# Mutations in a minibinder against a HicB-like antitoxin

The target was a bacterial protein containing a HicB-like antitoxin domain.

Target sequence: MAKYYYAAFIPDAESGFSIFCPDFPEVASQGETVEECMDMAAEALALTVEEYAKARKPLPEPCGLEEARRRIEKELAELEVEAAGEILYQLIPAPSVDLTPVKISLSIAKSVLESIDAKAARSGMTRSGFMAAAAQAYDAQRPGASC

Starting binder: MSNEEKLRNLLKELQIEHRKIFFNYLDPDEPLAIEIKKSLVNYIFEGARLLKKADESEEAKKAVEELAEEVEKDLEEFMEKVKKHLSQ

Predicted structure:
């Protein structure tokens, strides 16, 4: 069952909005219209949920609107950002991610495995976590890769 | 690659690295975290404004190039600041 999290669309003096999520301080995005902001917030939330899933961390419990307002107002004061108008709050669904682990066996060159383990350690990841992340990144970097 | 496309890519990379830093390494209430997010927000706003004007003015095109260089430098600087913070 999907959880819903608030996104705040903070209007800029010239045009557009910054997008913050009070439950996910790591989220900061931008959109030009409310419709675009809905899409951008959904994309940012989906990516963030995927990061939690890959790290095997539980999602934070969604805050209510009153708490969302309090957190955003505090954050804007800290960032010295002034909203140019009314801040819009919208509930964004968090996608479900199937994290059922599957055990696999594979044969791999020793030097390749040593490289994987070294990179995983530098990134603060497990071997399997690093392998999954690297595989996903490979398709994103190739010319003509789907999606 | 045009300077406009370069700036868009750099701003996207900055957002990605910001998410990684906050997810893995920093509490959002820490002074370094606030500094990094303030810079990110400023770059996102300024980048969006300049990219909208780039087709209208040579001045905006030059500012896009300059901002892209600044973002690229600060992305490296944020990484160094986080690394130093974690080693203490």
């Amino acid at each position: 069952m999907a959880k819903y999290y608030y996104a705040a669309f903070i209007p800029d003096a010239e045009s557009g909005f910054s997008i913050f999520c009070p439950d996910f301080p790591e989220v900061a995005s931008q959109g030009e219209t409310v419709e675009e902001c809905m899409d951008m917030a959904a994309e940012a939330l989906a990516l963030t949920v995927e990061e939690y899933a890959k790290a095997r961390k539980p999602l934070p419990e969604p805050c209510g609107l009153e708490e969302a307002r309090r957190r955003i107002e505090k954050e804007l004061a800290e960032l010295e950002v002034e909203a140019a108008g009314e801040i819009l709050y919208q509930l964004i669904p968090a996608p479900s991610v199937d994290l059922t682990p599957v055990k696999i066996s594979l044969s791999i060159a020793k030097s390749v495995l040593e490289s994987i383990d070294a990179k995983a350690a530098r990134s603060g990841m497990t071997r399997s976590g690093f392998m999954a992340a690297a595989a996903q990144a490979y398709d994103a970097q190739r010319p003509g890769a789907s999606c | 690659m045009s300077n406009e496309e370069k700036l868009r890519n750099l701003l996207k990379e900055l957002q990605i690295e910001h998410r990684k830093i906050f997810f893995n390494y920093l509490d959002p209430d820490e002074p370094l975290a606030i500094e990094i997010k303030k810079s990110l927000v400023n770059y996102i706003f300024e980048g969006a404004r300049l990219l909208k004007k780039a087709d209208e003015s040579e001045e905006a095109k030059k500012a896009v190039e300059e901002l892209a260089e600044e973002v690229e430098k600060d992305l490296e600087e944020f990484m160094e600041k986080v690394k130093k913070h974690l080693s203490q």

All structures and binding outcomes here were predicted by computer, not measured.

## Trial 1: Gln15Glu and Ile16Asp

The binder bearing Gln15Glu and Ile16Asp was predicted to hold the target better than the starting design. In the binder's first helix, Gln15 had only grazed target Ala28 and Ser29. Glu15 rested against Ser29 and hydrogen-bonded to it and to Gln30, on a target strand. Position 16 made no lasting contact before or after, while binder Lys12 gained a salt bridge to target Glu43.

A carboxylate accepts hydrogen bonds well, which may have suited this polar strand, but neither mutation was tested alone. Both were carried forward.

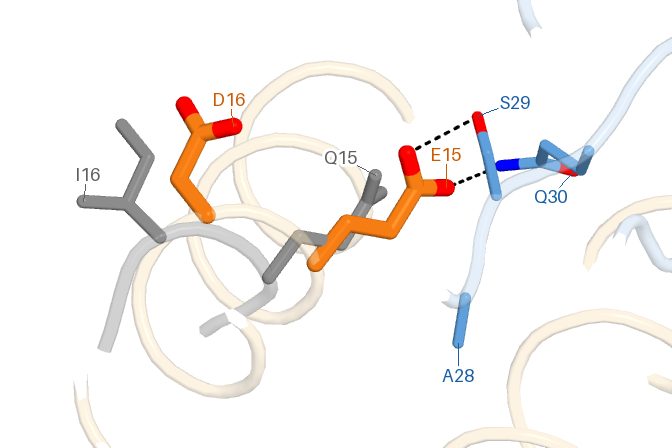
Gln15Glu and Ile16Asp with target Ala28, Ser29 and Gln30, showing old side chains in gray, new ones in orange and target residues in blue. In every panel, a dashed line is a polar contact in that particular model; some don't hold up in repeat predictions, and the text doesn't count them.

## Trial 2: Arg19Ala

The Arg19Ala mutation severely compromised predicted affinity. Arg19, in the first helix, had lain against target Glu26 and Leu47. With alanine, the binder could not be placed reliably on the target. Arginine offers a positive tip for an acidic neighbor and a long aliphatic stem for a hydrophobic one, and a methyl group presumably replaced neither. Arg19 was retained.

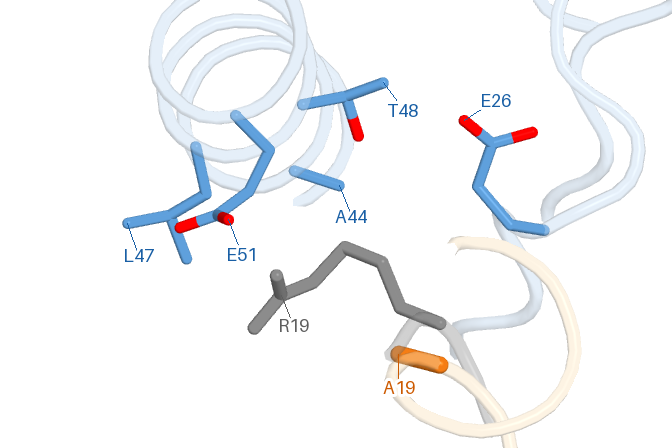
Arg19Ala with target Glu26, Leu47, Thr48 and Glu51.

## Trial 3: Lys37Leu and Arg49Lys

With Lys37Leu and Arg49Lys, both in the second helix, the binder was expected to bind far less avidly than the best design so far. Lys37 had touched target Phe20 and Leu79, hydrogen-bonded to the backbone of Pro25 and formed a salt bridge with Glu75. Arg49 had paired with target Asp12 and leaned on Glu14.

No dependable model of the complex emerged. Leucine cannot make lysine's polar bonds, whereas Arg49Lys preserved the charge, but this trial could not divide the blame. Both were dropped.

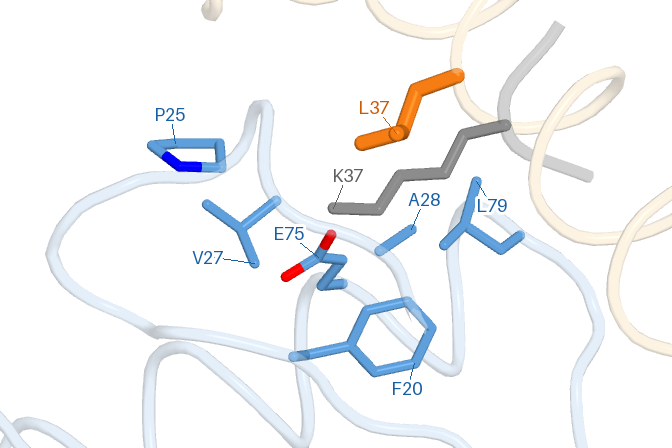
Lys37Leu with target Phe20, Pro25, Glu75 and Leu79.

## Trial 4: Ile44Leu

When Ile44Leu was made, predicted binding was comparable to that of the best design so far. Ile44, in the second helix, had sat against target Gln30, and leucine reached Ser29 as well. Elsewhere, binder Glu15 lost its hydrogen bond to target Gln30, and binder Leu40 and Val41 lost touch with target Ala28 and Val81, respectively. The two hydrophobic isomers apparently served about equally well, and Ile44 stayed.

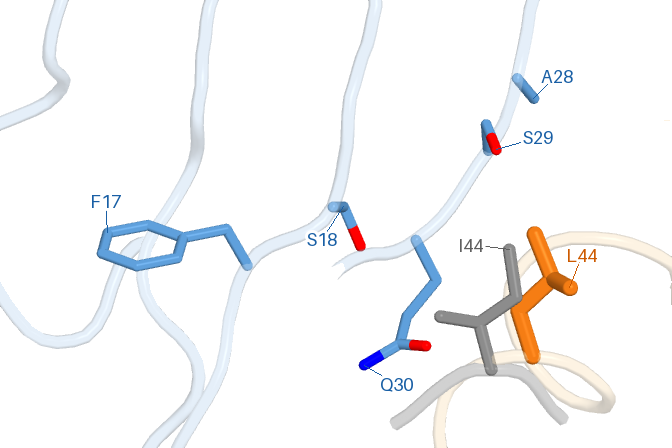
Ile44Leu beside target Ala28, Ser29 and Gln30.

## Trial 5: Phe23Ser

For predicted binding, Phe23Ser was harmful. From the first helix, Phe23 had spread across Glu51, Tyr52 and Ala55 of a target helix. Serine still touched Glu51, hydrogen-bonded to target Glu26 and made a backbone hydrogen bond to Lys57, but it no longer reached Tyr52 or Ala55. Those polar bonds probably did not repay the loss of a broad nonpolar surface. Phe23 was kept.

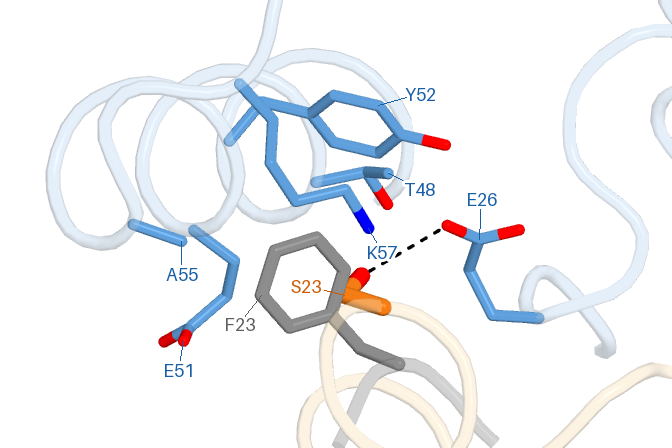
Phe23Ser with target Glu26, Glu51, Tyr52, Ala55 and Lys57.

## Trial 6: Phe45Ile

Phe45Ile came next, and computed affinity improved. Phe45, in the second helix, had pressed against target Pro11, Asp12 and Ser18, whereas isoleucine only brushed Asp12, Ser18 and Val81. Further along the helix, binder Ala48 settled onto target Gln30, and binder Lys52 hydrogen-bonded to the backbone of target Glu14, although binder Glu15 and Val41 gave up some contact.

Removing a rigid ring from this largely polar patch may have let the helix sit more comfortably, so closer contact at one residue need not mean a better interface. Ile45 was carried forward.

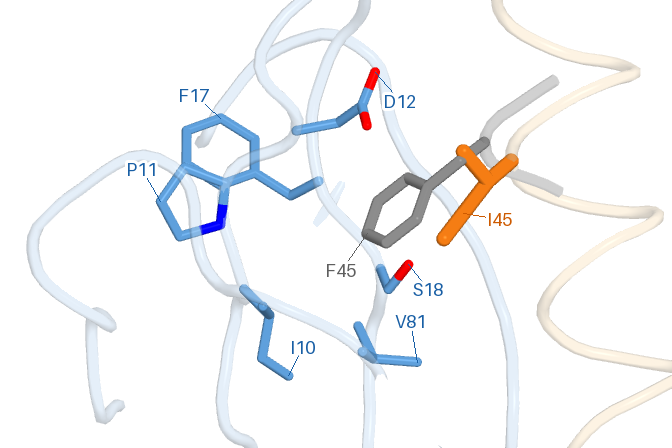
Phe45Ile with target Pro11, Asp12, Ser18 and Val81.

## Trial 7: Glu15Tyr

The binder bearing Glu15Tyr was predicted to stick far worse than the best design so far. Tyrosine lay against target Val27 and Ala28, abandoning glutamate's hydrogen bond to Ser29. Binder Arg19 also left target Leu47 and paired with Glu51. The bulky ring thus seemed both to remove a useful polar bond and to disturb its neighbors. Glu15 remained.

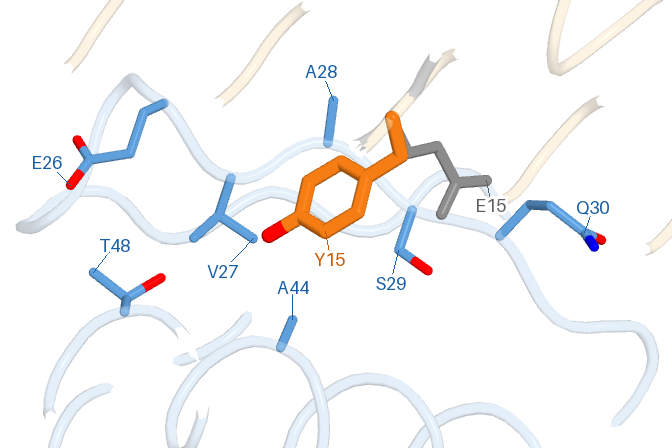
Glu15Tyr near target Val27, Ala28 and Ser29.

## Trial 8: Val41Ala and Ile45Phe

Together, the Val41Ala and Ile45Phe mutations sharply reduced modelled affinity. In the second helix, Val41 had rested on target Phe20, which the shorter alanine scarcely reached. The restored Phe45 contacted target Asp12, Ser18 and Val81, and the binder's Ala48 and Lys52 contacts gained in trial 6 disappeared.

That trial had already favored isoleucine over phenylalanine. The larger drop here suggested that thinning the hydrophobic contact with Phe20 added a cost, though Val41Ala was never tested alone. Neither mutation was kept.

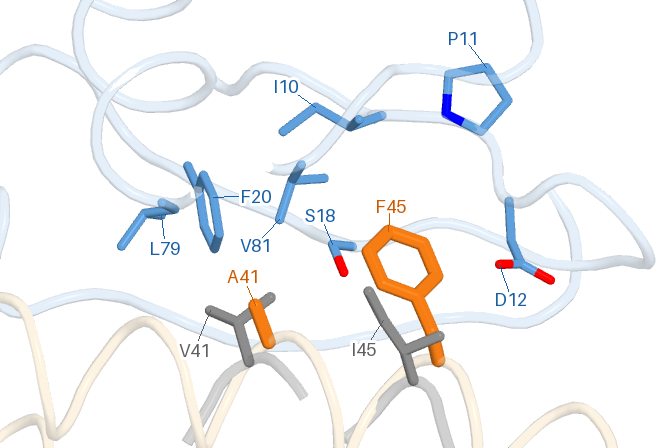
Val41Ala and Ile45Phe with target Asp12, Ser18, Phe20 and Val81.

## Trial 9: Leu40Arg and Arg49Glu

With Leu40Arg and Arg49Glu, the binder was expected to bind much less avidly. Neither new side chain in the second helix engaged the target steadily. Leu40 had touched target Ala28, and Arg49 had formed salt bridges with Asp12 and Glu14 in a target loop. That acidic loop would plausibly repel glutamate, and arginine may have been ill suited to the nonpolar Ala28, but the effects could not be separated. Both mutations were discarded.

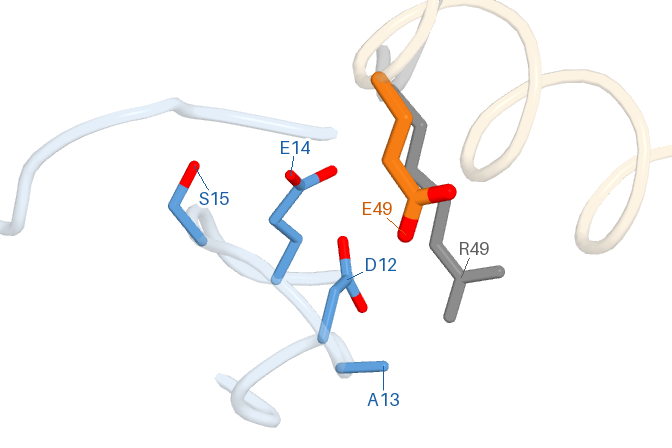
Arg49Glu with target Asp12, Glu14 and Ser15.

## Trial 10: Ala48Lys

Once Ala48Lys was made, binding was predicted to be poorer. Lysine preserved alanine's contact with target Gln30 and added salt bridges to Asp12 and Glu32. However, its neighbor in the second helix, Arg49, lost its own bridges to target Asp12 and Glu14. The adjacent positive side chains may have competed for the same acidic patch, so that new bonds came at the expense of existing ones. Ala48 stayed.

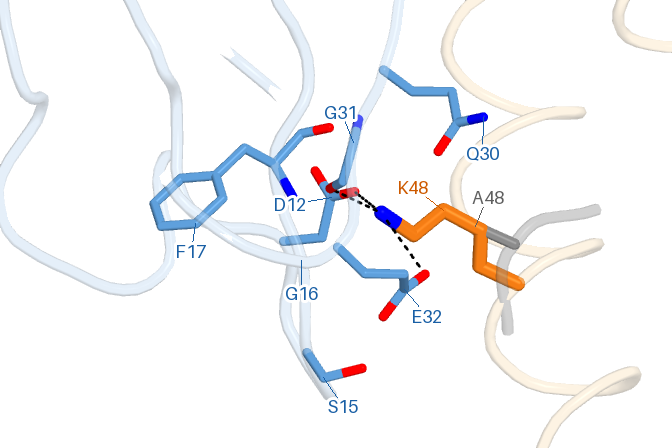
Ala48Lys with target Asp12, Gln30 and Glu32.

## Trial 11: Arg49Tyr

For computed binding, Arg49Tyr was detrimental. Tyrosine still leaned on target Glu14 but, being uncharged, could not reproduce arginine's salt bridges to Asp12 and Glu14. Because this mutation was made alone, it gave the clearest indication that the acidic loop favored a positive charge at this position. Arg49 was retained.

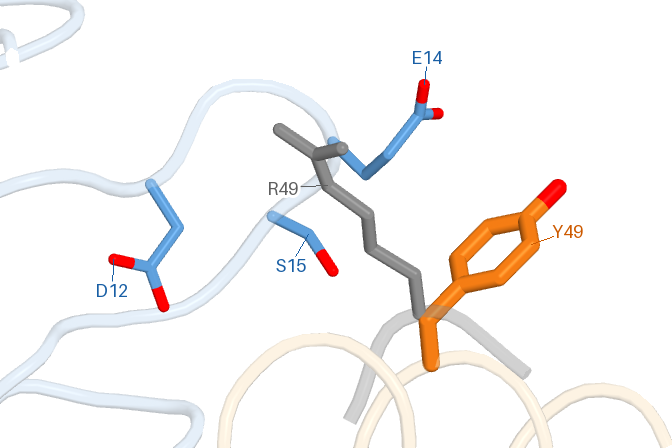
Arg49Tyr beside target Asp12, Glu14 and Ser15.

## Trial 12: Arg19Asn and Ile34Lys

Arg19Asn and Ile34Lys were introduced together, and predicted affinity worsened. Asn19 stayed against target Glu26 and hydrogen-bonded to Thr48, but lacked arginine's contact with Leu47. In the second helix, Ile34 had skimmed target Glu78 and Leu79, and lysine skimmed only Glu78. Binder Asn24 gained a hydrogen bond to target Glu51, while binder Lys37 no longer nestled against target Glu75.

The loss of reach and charge at position 19 was a plausible cause, consistent with trial 2, but Ile34Lys may have contributed. Neither was carried forward.

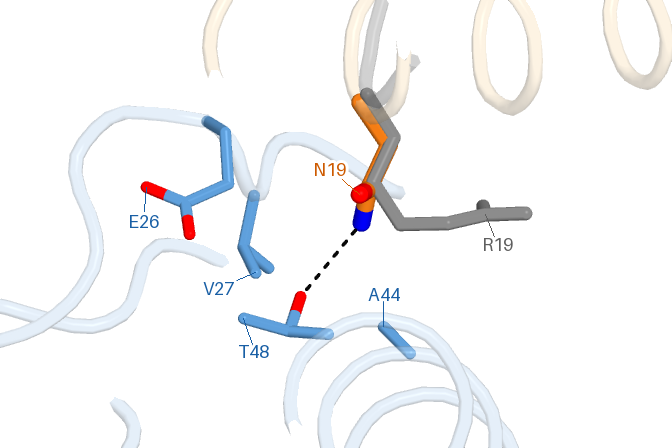
Arg19Asn with target Glu26, Val27, Ala44 and Thr48, the old binder superimposed on the new pose.

## Trial 13: Lys12Tyr

The binder bearing Lys12Tyr was modelled as holding the target less well than the best design so far. Lys12, in the first helix, had formed a salt bridge with target Glu43, whereas tyrosine found no stable partner. Across the interface, binder Ala48 left target Gln30, and binder Arg49 lost its bridges to the acidic loop. The charge pair may therefore have helped to orient the whole binder. Lys12 was kept.

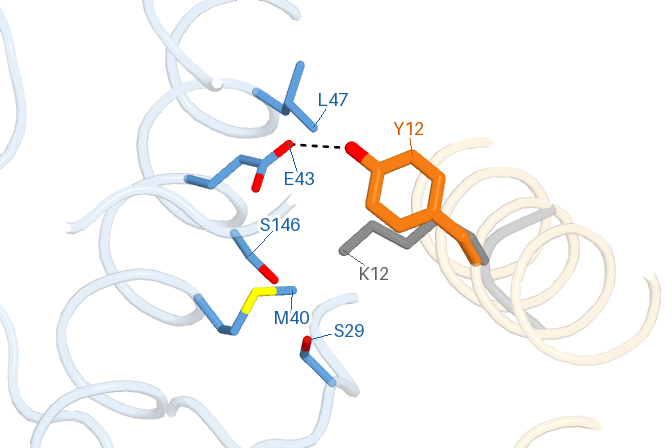
Lys12Tyr with target Met40, Glu43 and Leu47.

## Trial 14: Leu40Val

The Leu40Val mutation boosted predicted affinity. Leucine had reached from the second helix to target Ala28, while the shorter valine made no persistent contact with the target. Nothing was gained elsewhere, so the contacts did not explain the improvement. Val40 was carried forward.

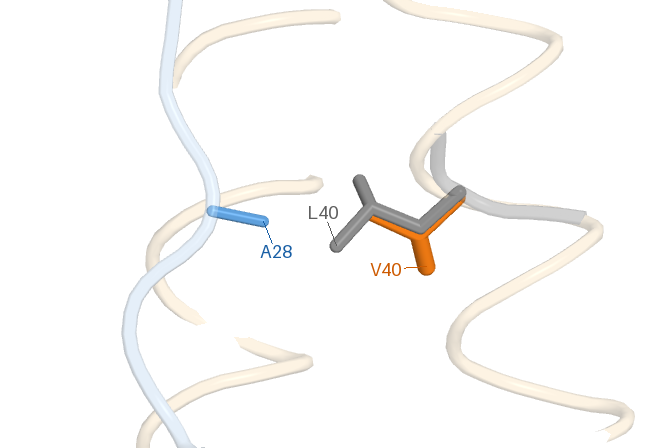
Leu40Val with target Ala28.

## Trial 15: Ile45Arg

With Ile45Arg, the binder was expected to bind about as well as the best design so far. Isoleucine's glancing contacts gave way to a salt bridge with target Asp12 and a hydrogen bond to the backbone of Glu82. Meanwhile, binder Ile44 lost contact with target Ala28, and binder Asp29 came close to the similarly charged target Glu78. Gains and losses may have cancelled, and Ile45 stayed.

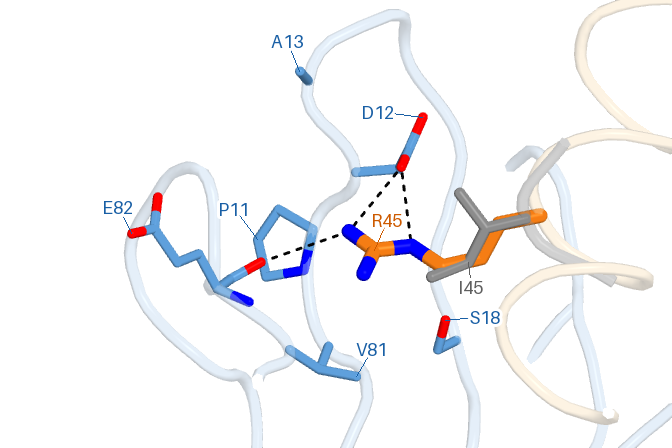
Ile45Arg with target Asp12, Ser18, Val81 and Glu82.

## Trial 16: Lys37Val

When Lys37Val was made, predicted binding was far poorer. As in trial 3, the binder had no trustworthy placement, but this time position 37 alone was responsible. Valine was probably too short to lie along target Phe20 and Leu79, and it had no amino group for Glu75 or the backbone of Pro25. Hydrophobic character by itself appeared insufficient at this site. Lys37 remained.

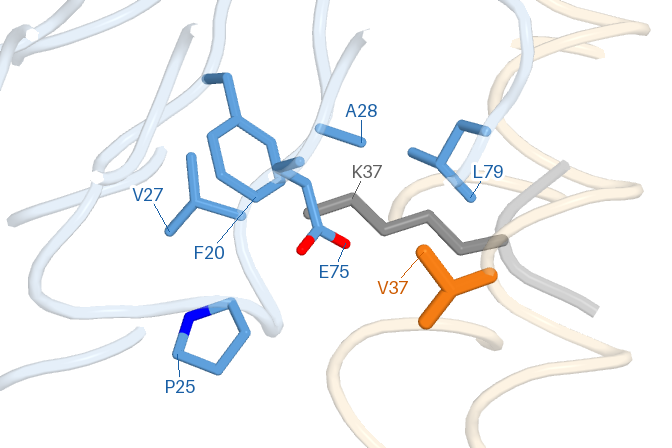
Lys37Val with target Phe20, Pro25, Glu75 and Leu79.

## Trial 17: Glu70Lys

For predicted binding, Glu70Lys was essentially inconsequential. Position 70 lay in the binder's third helix, where neither side chain engaged the target. The charge reversal was presumably too distant to matter, and it was not adopted.

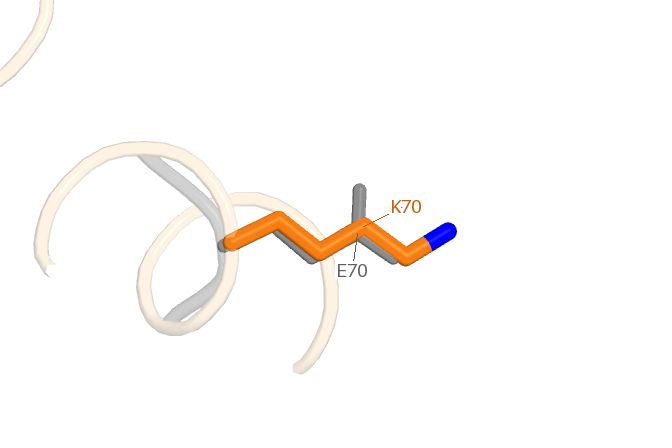
Glu70Lys, with no target residue near enough to be drawn.

## The final design and what the target favored

The best design overall came from trial 14 and carried Gln15Glu, Ile16Asp, Leu40Val and Phe45Ile. It was predicted to bind far better than the starting design, and its interface was modelled with confidence.

Final binder: MSNEEKLRNLLKELEDEHRKIFFNYLDPDEPLAIEIKKSVVNYIIEGARLLKKADESEEAKKAVEELAEEVEKDLEEFMEKVKKHLSQ

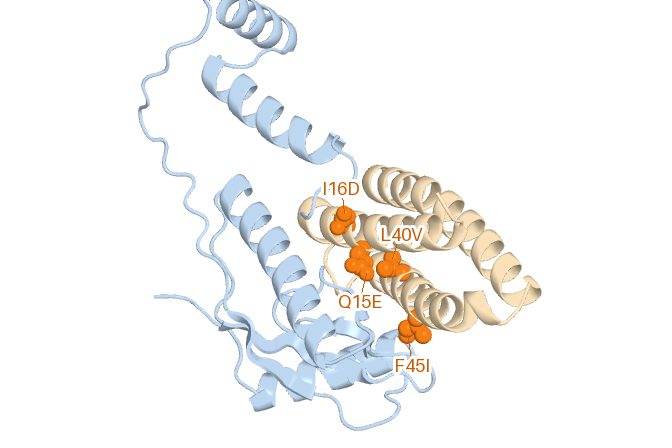
The whole final complex, with the target in pale blue, the binder in pale orange and side chains that differ from the start as orange spheres.

The predictions favored long, positive side chains facing this acidic target. Binder Lys37 and Arg19 stood out, each combining contact with a glutamate and contact with a hydrophobic surface. Binder Arg49 served the target's Asp12 and Glu14 loop, and binder Lys12 served target Glu43. The binder's His18, Phe22, Lys38 and Lys53 also lay in the interface but were never varied.

Among its other positions, the binder did best with a hydrogen-bond acceptor at 15 for target Ser29, an aromatic ring at 23 for the helix around target Tyr52, and probably valine at 41 for target Phe20. Modest size was favored at Val40 and Ala48. Position 44 accepted isoleucine or leucine, and position 45 isoleucine or arginine.

The predictions argued against shortening or neutralizing the key basic residues, placing aromatic rings at 15 or 45, shrinking Phe23 to serine, and adding lysine at 48. New hydrogen bonds or salt bridges did not ensure better predicted binding, especially when existing contacts were lost in exchange.